Student: A methionine on one of the target's helices, touched by both helices of the binder, marks this site. The target is a telomeric single stranded DNA binding POT1/Cdc13 domain-containing protein from Drosophilinae, and its partner is a 63-residue minibinder.

Target sequence: MDEDEQDKERDLEDVLDNFFIRKPNQSNANNANKNFSNVGPTIHKAIPLTLRDISRSRPDADRSNVFITKNWHFQTCVAYAFVAGRCVPNKTFYKYIIDDGTDSMELSIYANIAKHRQIISLYNEATVLSGVSGTEEDKKLSGSMSRLLLEAKESIDASAIAPGMNLMLEGRPNMFRGKVGFEAFSFCLDNDRSRKMEIAFNDHLLDWYKNNMAKEN

Starting design: SKKRKRHLTRTLKVFREILKDMPEILKAKIKYGGDISPVEEDLEALEEAEEKLEEAIEEEDKN

This is the structural model for those sequences.
Amino acid sequence: MDEDEQDKERDLEDVLDNFFIRKPNQSNANNANKNFSNVGPTIHKAIPLTLRDISRSRPDADRSNVFITKNWHFQTCVAYAFVAGRCVPNKTFYKYIIDDGTDSMELSIYANIAKHRQIISLYNEATVLSGVSGTEEDKKLSGSMSRLLLEAKESIDASAIAPGMNLMLEGRPNMFRGKVGFEAFSFCLDNDRSRKMEIAFNDHLLDWYKNNMAKEN
Amino acid sequence: SKKRKRHLTRTLKVFREILKDMPEILKAKIKYGGDISPVEEDLEALEEAEEKLEEAIEEEDKN
């Protein structure tokens, strides 16, 4: 049972990589060549940071879209935060105040209206297809597609974010008028009372600190 | 069979559009321990779905 569960989790990760990796994405995967660290400092992506780490970051003078905190150079980071308030959105961004206990800051999430409309359109079409499918296998496939599209729709709908919610965020610092905020490229609502997502983030954060604070010396 | 081919072709079109945009959203959930249990079986069922759809369309063309 437990061995089957581990195999299922590894198989699922392989499914996701195969399912979502296309040949154009494969050619872009050449950017994973880590030998670039020999030319200068390693530039990290998706590193877990506290809001305090983010608020103490600064832009790299030499490279656009690179930020520095605690001698770490990064393009993107991940944060876990509580939504303390909602601000007035504009055409481009939904805006919130977030707080993780170490600091608070403004969150901006790109309102990708075109992608949101595309996902809704695909969801509606998949739902129609599952209703008129000829075989049970065709119905199951169309149903699986509509359930995945519903999950995707909920994952990009920033209008669903409200005070009192918790978020996992991926994005970058946003420096404006001497203040540091956070511009998120993606988010995930943590509606689960089990706190699995918060615990996973904190484990990842501690592991990052353990492995990378020691290297500062 | 013409009706079924049309259905399969529409299904393949929708599936290909999913492939363009959804991966990063779900990868974040998986990477950070988000709950994907509602769709986990659906993700497994969709592995190779593009190949299955293409084969089924070709079978309908032979009729």
């Amino acid at each position: 049972m437990d061995e089957d569960e581990q195999d299922k989790e590894r198989d699922l990760e392989d499914v996701l990589d195969n399912f979502f990796i296309r040949k154009p994405n494969q050619s872009n995967a050449n950017n994973a060549n880590k030998n670039f660290s020999n030319v200068g400092p390693t530039i990290h992506k998706a590193i877990p940071l506290t809001l305090r780490d983010i608020s103490r970051s600064r832009p790299d003078a030499d490279r656009s879209n690179v930020f520095i905190t605690k001698n770490w150079h990064f393009q993107t980071c991940v944060a876990y935060a509580f939504v303390a308030g909602r601000c007035v959105p504009n055409k481009t961004f939904y805006k919130y105040i977030i707080d993780d206990g170490t600091d608070s800051m403004e969150l901006s999430i790109y309102a990708n209206i075109a992608k949101h409309r595309q996902i809704i359109s695909l969801y509606n079409e998949a739902t129609v297809l599952s209703g008129v499918s000829g075989t049970e296998e065709d119905k199951k496939l169309s149903g699986s597609m509509s359930r995945l599209l519903l999950e995707a729709k909920e994952s990009i709908d920033a209008s669903a974010i409200a005070p009192g919610m918790n978020l996992m965020l991926e994005g970058r610092p946003n420096m404006f008028r001497g203040k540091v905020g956070f511009e998120a490229f993606s988010f995930c609502l943590d509606n689960d009372r089990s706190r699995k997502m918060e615990i996973a983030f904190n484990d990842h954060l501690l592991d990052w600190y353990k492995n990378n604070m020691a290297k500062e010396n | 069979s013409k009706k079924r081919k049309r259905h399969l072709t529409r299904t393949l079109k929708v599936f290909r559009e999913i492939l363009k945009d959804m991966p990063e959203i779900l990868k974040a959930k998986i990477k950070y321990g988000g709950d994907i249990s509602p769709v986990e079986e659906d993700l497994e069922a969709l592995e190779e779905a593009e190949e299955k759809l293409e084969e089924a369309i070709e079978e309908e063309d032979k009729n």

How do the two fit together?

Tutor: That methionine is the target's M145. The binder's first helix runs past it toward the target's strands, and the second returns along the target's L148, S144 and L141. Every structure and every gain or loss of binding here is a computational prediction, not an observation. Each design is made from the best so far, the incumbent, and compared with it.

Student: What do K20I and I25W do in the binder's first helix?

Tutor: Together they are predicted to be harmless, with no gain. Binder position 20 goes from no steady contact to grazing the target's F20. At 25, isoleucine rests on the target's I156, whereas tryptophan lies against its E151, S155 and S186 in a shifted pose. This looks like an even exchange of packing, and the start remains the incumbent.

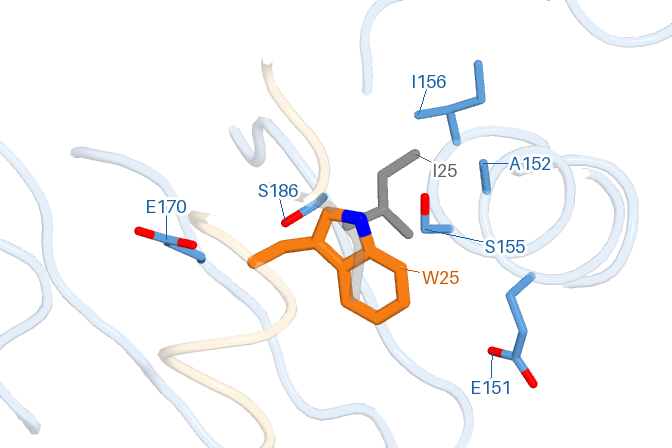
I25W near target E151, S155, I156 and S186, with the old side chain gray, the new one orange and target residues blue. Throughout, dashed lines are the polar contacts of just the one model drawn; the description keeps to bonds found in a majority of the models.

Student: And L8K, early in that helix?

Tutor: Computed binding holds level, so the change is left behind. Leucine only brushes the target's D138, while lysine forms a salt bridge with it and leans on the target's L129. However, the pose moves and the binder's H7 loses both of those partners, which may cancel the benefit of pairing opposite charges.

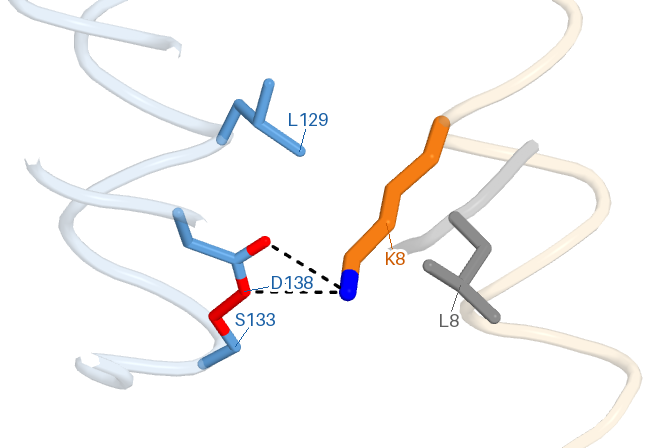
L8K beside target L129, S133 and D138.

Student: What about A28L, toward the far end of the first helix?

Tutor: Computed binding goes up. Alanine has no steady contact, but leucine reaches the target's strands at M168, L169, E170, S186 and F187. The longer hydrophobic side chain probably covers a surface that a methyl group cannot reach. The binder's K27 also gains a salt bridge to the target's E170, although the binder's L46 loses packing. This design becomes the incumbent.

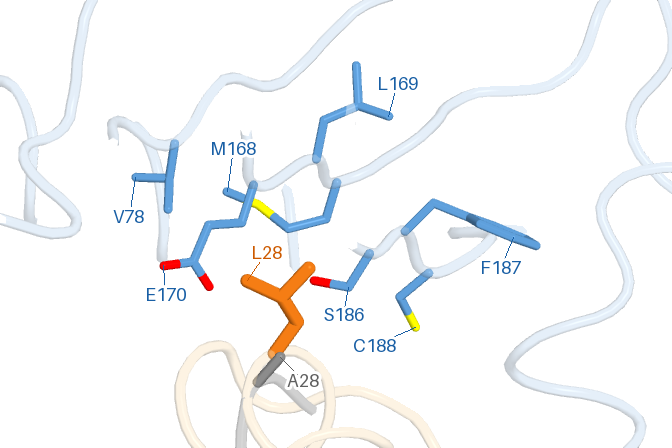
A28L with target M168, L169, E170, S186 and F187.

Student: How does P23L fare, in the same helix?

Tutor: It is predicted to be harmless, but is not carried forward. Proline sits against the target's F20, while leucine just skims its F19. Leucine generally suits a helix better, yet here the binder repositions, gaining packing through its L12 and F15 and losing some through its H7, R10 and T11.

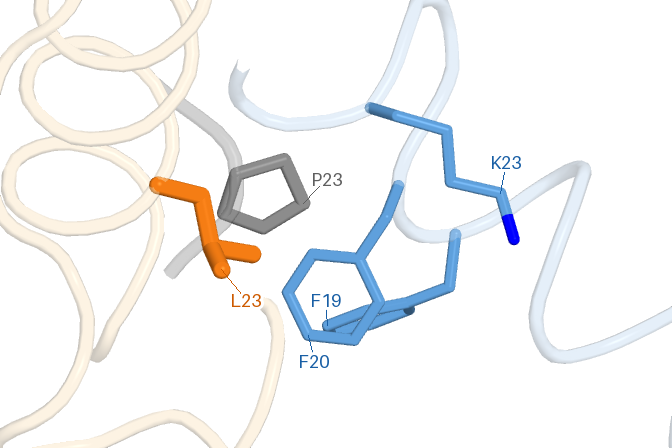
P23L near target F19, F20 and K23.

Student: Suppose P23L comes with Y32W, at the end of that helix?

Tutor: That pair is predicted to be harmful. The binder's L23 retains the contact with target F20. At 32, tyrosine packs against the target's M168, A200, F201 and H204, hydrogen bonding to the histidine. Tryptophan adds the target's P48 and V78 but gives up A200 and the hydrogen bond. Since P23L alone is neutral, Y32W is the likelier cause, perhaps through its bulk or the missing hydroxyl.

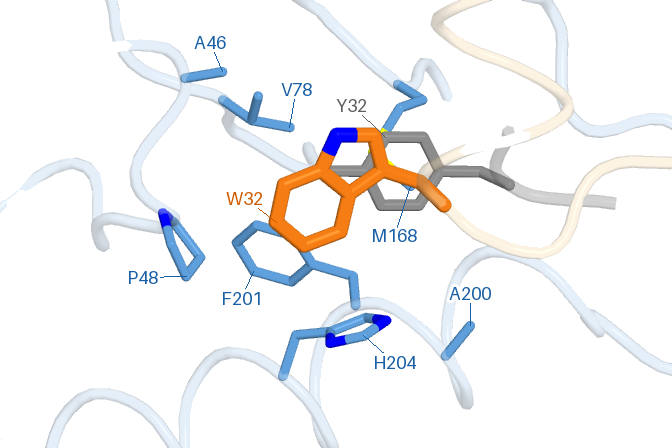
Y32W among target P48, V78, M168, A200, F201 and H204.

Student: What happens with L43F in the second helix?

Tutor: Computed binding goes down. Leucine touches the target's L12, L16 and L148, and phenylalanine keeps only L16. The salt bridge from binder R4 to target D138 also disappears. Both side chains are hydrophobic, so the trouble is presumably shape, with a flat, rigid ring fitting poorly among those leucines.

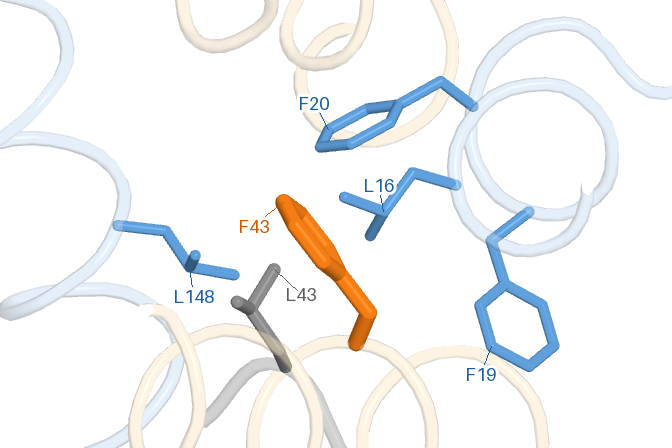
L43F near target L16, F19, F20 and L148, with the old binder laid onto the new pose.

Student: And R10I, back in the first helix?

Tutor: The change is predicted to be harmless, and the incumbent stands. Arginine lies against the target's L129, whereas isoleucine finds no steady partner. That packing seems dispensable, and making a side chain more hydrophobic does not ensure that it reaches the target.

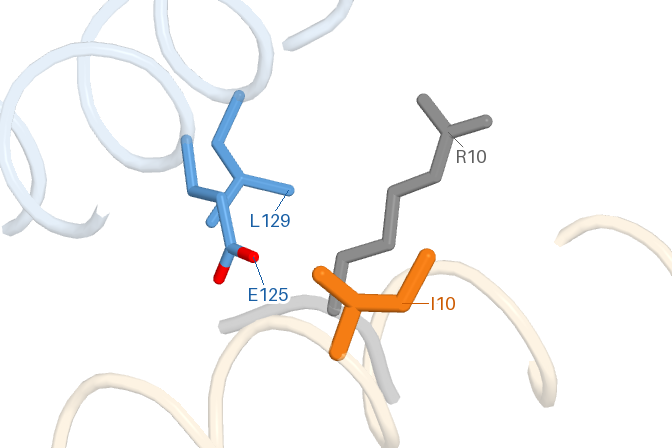
R10I beside target E125 and L129.

Student: What does V14A do, one turn along?

Tutor: It leaves computed binding about where it is. Valine contacts the target's E125 and M145, while alanine meets its L122 in an altered pose. The binder's K5 replaces its R4 in pairing with target D138, so rearrangement may offset the smaller side chain. Valine stays.

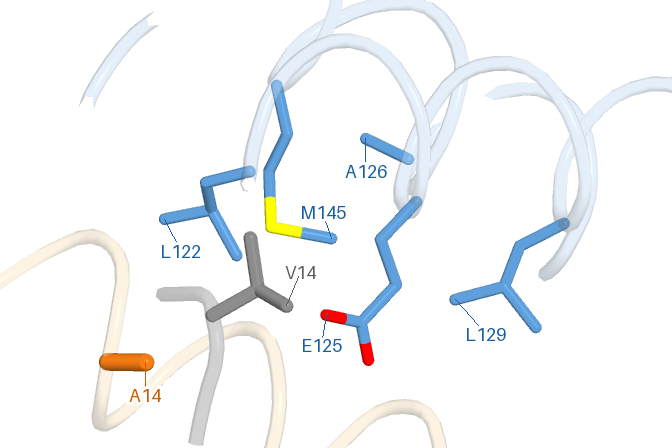
V14A with target L122, E125 and M145.

Student: How about K29Y, late in the first helix?

Tutor: This change is predicted to be harmful. Lysine packs against the target's C188 and forms a salt bridge with its E151. Tyrosine keeps C188 and adds the target's M197, but has no positive charge to offer the glutamate. The new packing apparently fails to repay the lost bridge and the contacts lost elsewhere.

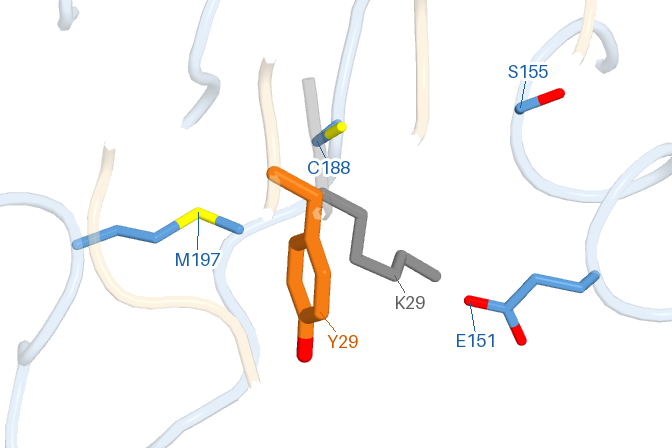
K29Y near target E151, C188 and M197.

Student: What if the first helix takes both L19Q and Y32D?

Tutor: Computed binding goes down sharply. Glutamine keeps leucine's contact with the target's F19 and adds a hydrogen bond to its backbone. Aspartate still hydrogen bonds to the target's H204, but loses tyrosine's packing on M168, A200 and F201, and the pose shifts. A short, charged side chain plausibly suits that largely hydrophobic patch badly, though neither change is tested alone.

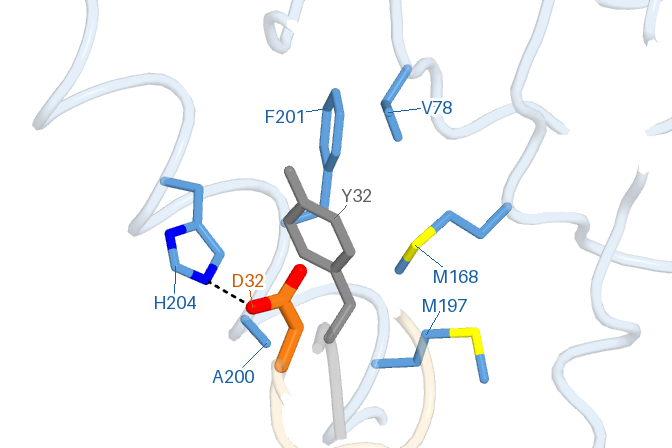
Y32D with target M168, A200, F201 and H204.

Student: And the neighboring changes L28W and K29L?

Tutor: They are predicted to be very harmful together. Of the target strand residues that the binder's L28 touches, tryptophan retains only M168 and S186. Leucine at 29 stays on the target's C188 but cannot bridge to its E151, and binder K27 loses its bridge to target E170. An oversized ring and the missing charge pairs could both contribute.

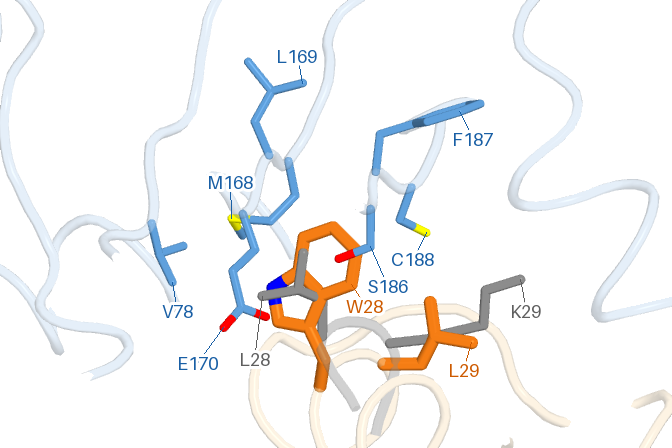
L28W and K29L beside target M168, E170, S186 and C188.

Student: What about R4S with Y32W, at opposite ends of the first helix?

Tutor: Computed binding goes down for this design. Serine gives up arginine's salt bridge with the target's D138 and merely grazes its S133. Tryptophan again reaches the target's P48 and V78 while losing A200 and the hydrogen bond to H204. Both designs containing Y32W fall behind, which suggests tyrosine fits better, although R4S may share the cost.

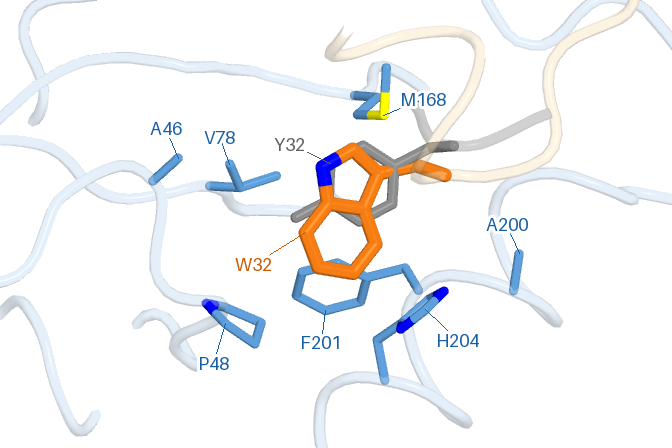
Y32W near target P48, V78, A200 and H204.

Student: How does L8K do alongside L28I?

Tutor: The combination is predicted to be harmless, and neither change is adopted. Lysine again turns a glancing contact with target D138 into a salt bridge. Isoleucine keeps the target's M168 and E170, exchanging L169, S186 and F187 for V78. As L8K alone is neutral on the starting design, the strands seem to accept another branched side chain of leucine's size.

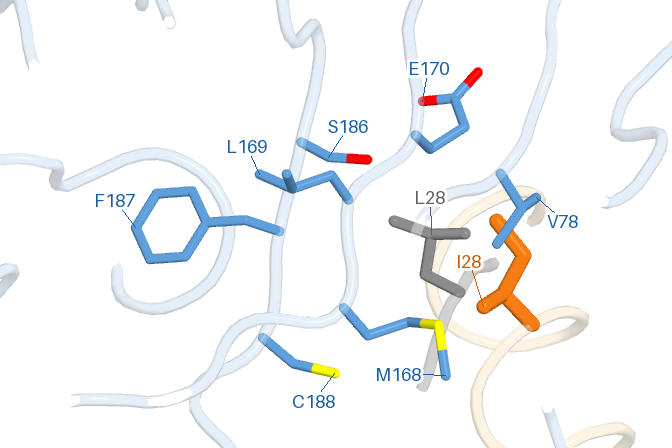
L28I among target V78, M168, L169, E170, S186 and F187.

Student: What comes of K13R in the first helix and A45V in the second?

Tutor: This pair is predicted to be helpful, and both changes join A28L in the incumbent. Neither lysine nor arginine at 13 has a steady target contact here. Alanine at 45 has none either, but valine settles against the target's K140 and S144, while the binder's L46 regains target S144 and M145. Added packing along the second helix is a plausible explanation, but the two changes' contributions are not separated.

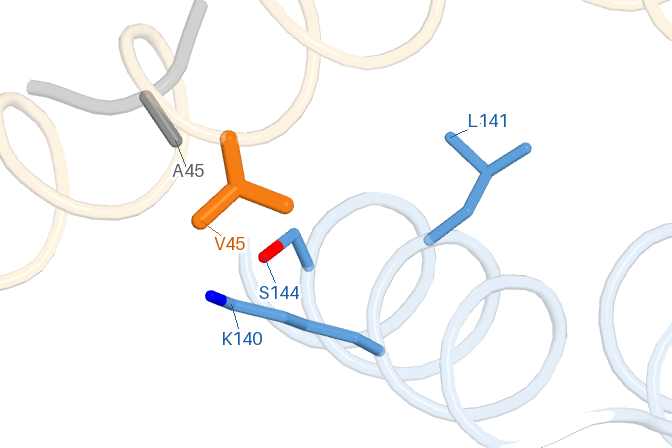
A45V beside target K140, L141 and S144.

Student: And F15V, in the middle of the first helix?

Tutor: Computed binding goes up, making this the incumbent. Phenylalanine contacts the target's F19 and M145, while valine keeps M145 and takes up L141. The pose shifts, bringing binder V14 onto target L122, binder L28 onto target C188 and binder V45 onto target L141. A smaller hydrophobic side chain may let both helices seat more snugly.

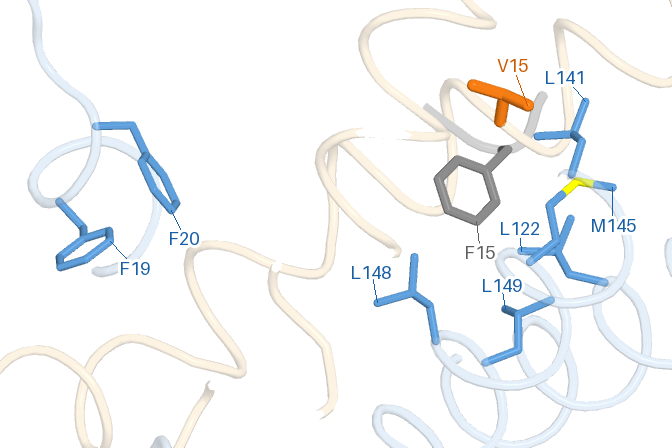
F15V with target F19, L122, L141 and M145.

Student: What does M22N do, further along that helix?

Tutor: It is predicted to be strongly harmful. Methionine only brushes the target's L148, E151 and A152, and asparagine makes similarly faint contact with its K115. Those contacts do not explain so large a drop. The pose does change, with binder R10 losing a salt bridge to target E125, so the effect may be indirect.

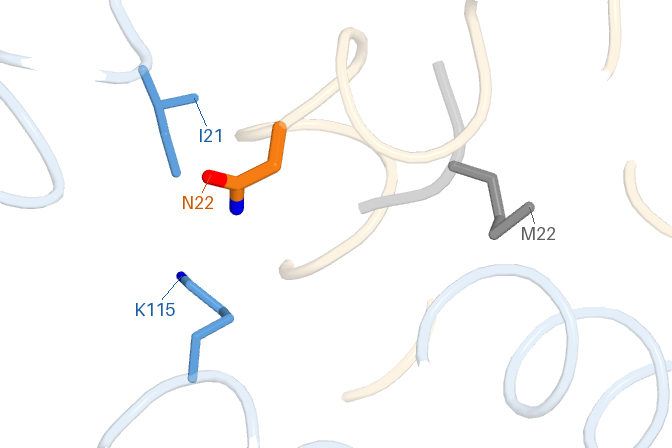
M22N near target I21 and K115, with the old binder laid onto the new pose.

Student: How about L28M with L46K, one in each helix?

Tutor: Computed binding goes down a long way. Methionine keeps the target's M168, S186 and F187 but lets go of L169, E170 and C188. At 46, leucine covers the target's L141, S144, M145 and L148, whereas lysine hardly reaches L141. Putting a charge against that mostly nonpolar face is probably costly, although the loss cannot be assigned to either change alone.

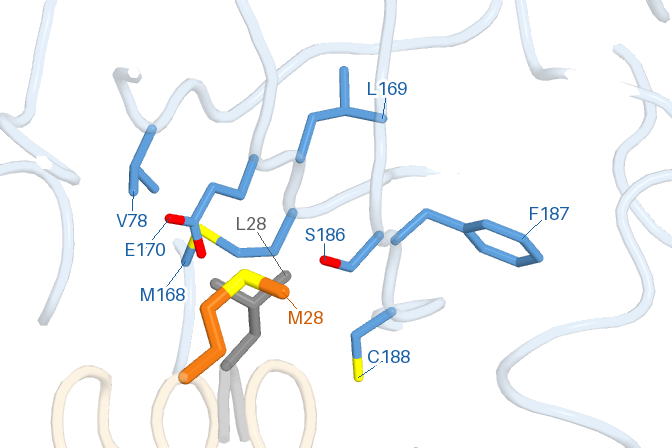
L28M among target M168, L169, E170, S186, F187 and C188.

Student: Which design ranks best overall?

Tutor: The one carrying K13R, F15V, A28L and A45V. Its predicted binding is far better than the start's, and its interface is modelled with confidence. In this complex the binder's R13 joins its R10 in forming salt bridges with the target's E125.

Final design: SKKRKRHLTRTLRVVREILKDMPEILKLKIKYGGDISPVEEDLEVLEEAEEKLEEAIEEEDKN

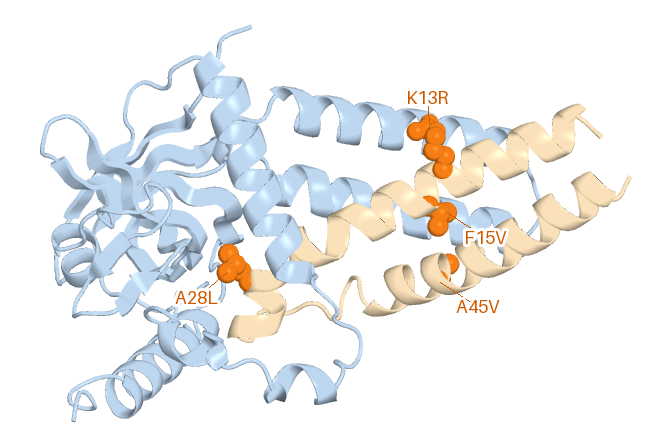
The whole final complex, with the target pale blue, the binder pale orange and side chains that differ from the start as orange spheres.

Student: So what does this target want from a binder?

Tutor: The predictions favor well-sized hydrophobic side chains on two surfaces. At the target's strands, binder position 28 does well with leucine, and isoleucine appears tolerated. Beside it, tyrosine at 32 combines packing on the target's M168 and F201 with a hydrogen bond to its H204. On the target's helical face around L141, M145 and L148, the favored binder has valine at 15 and 45, isoleucine at 18 and leucine at 43 and 46. It also keeps methionine at 22, and pairs its K29 with target E151 and its D42 with target R147. Binder positions 8, 10, 14 and 23 look more forgiving.

The predictions argue against aromatic bulk at binder positions 15, 29 and 43, and against asparagine at 22. Less certainly, because these changes come in pairs, they also disfavor tryptophan or methionine at 28, tryptophan or aspartate at 32, and lysine at 46.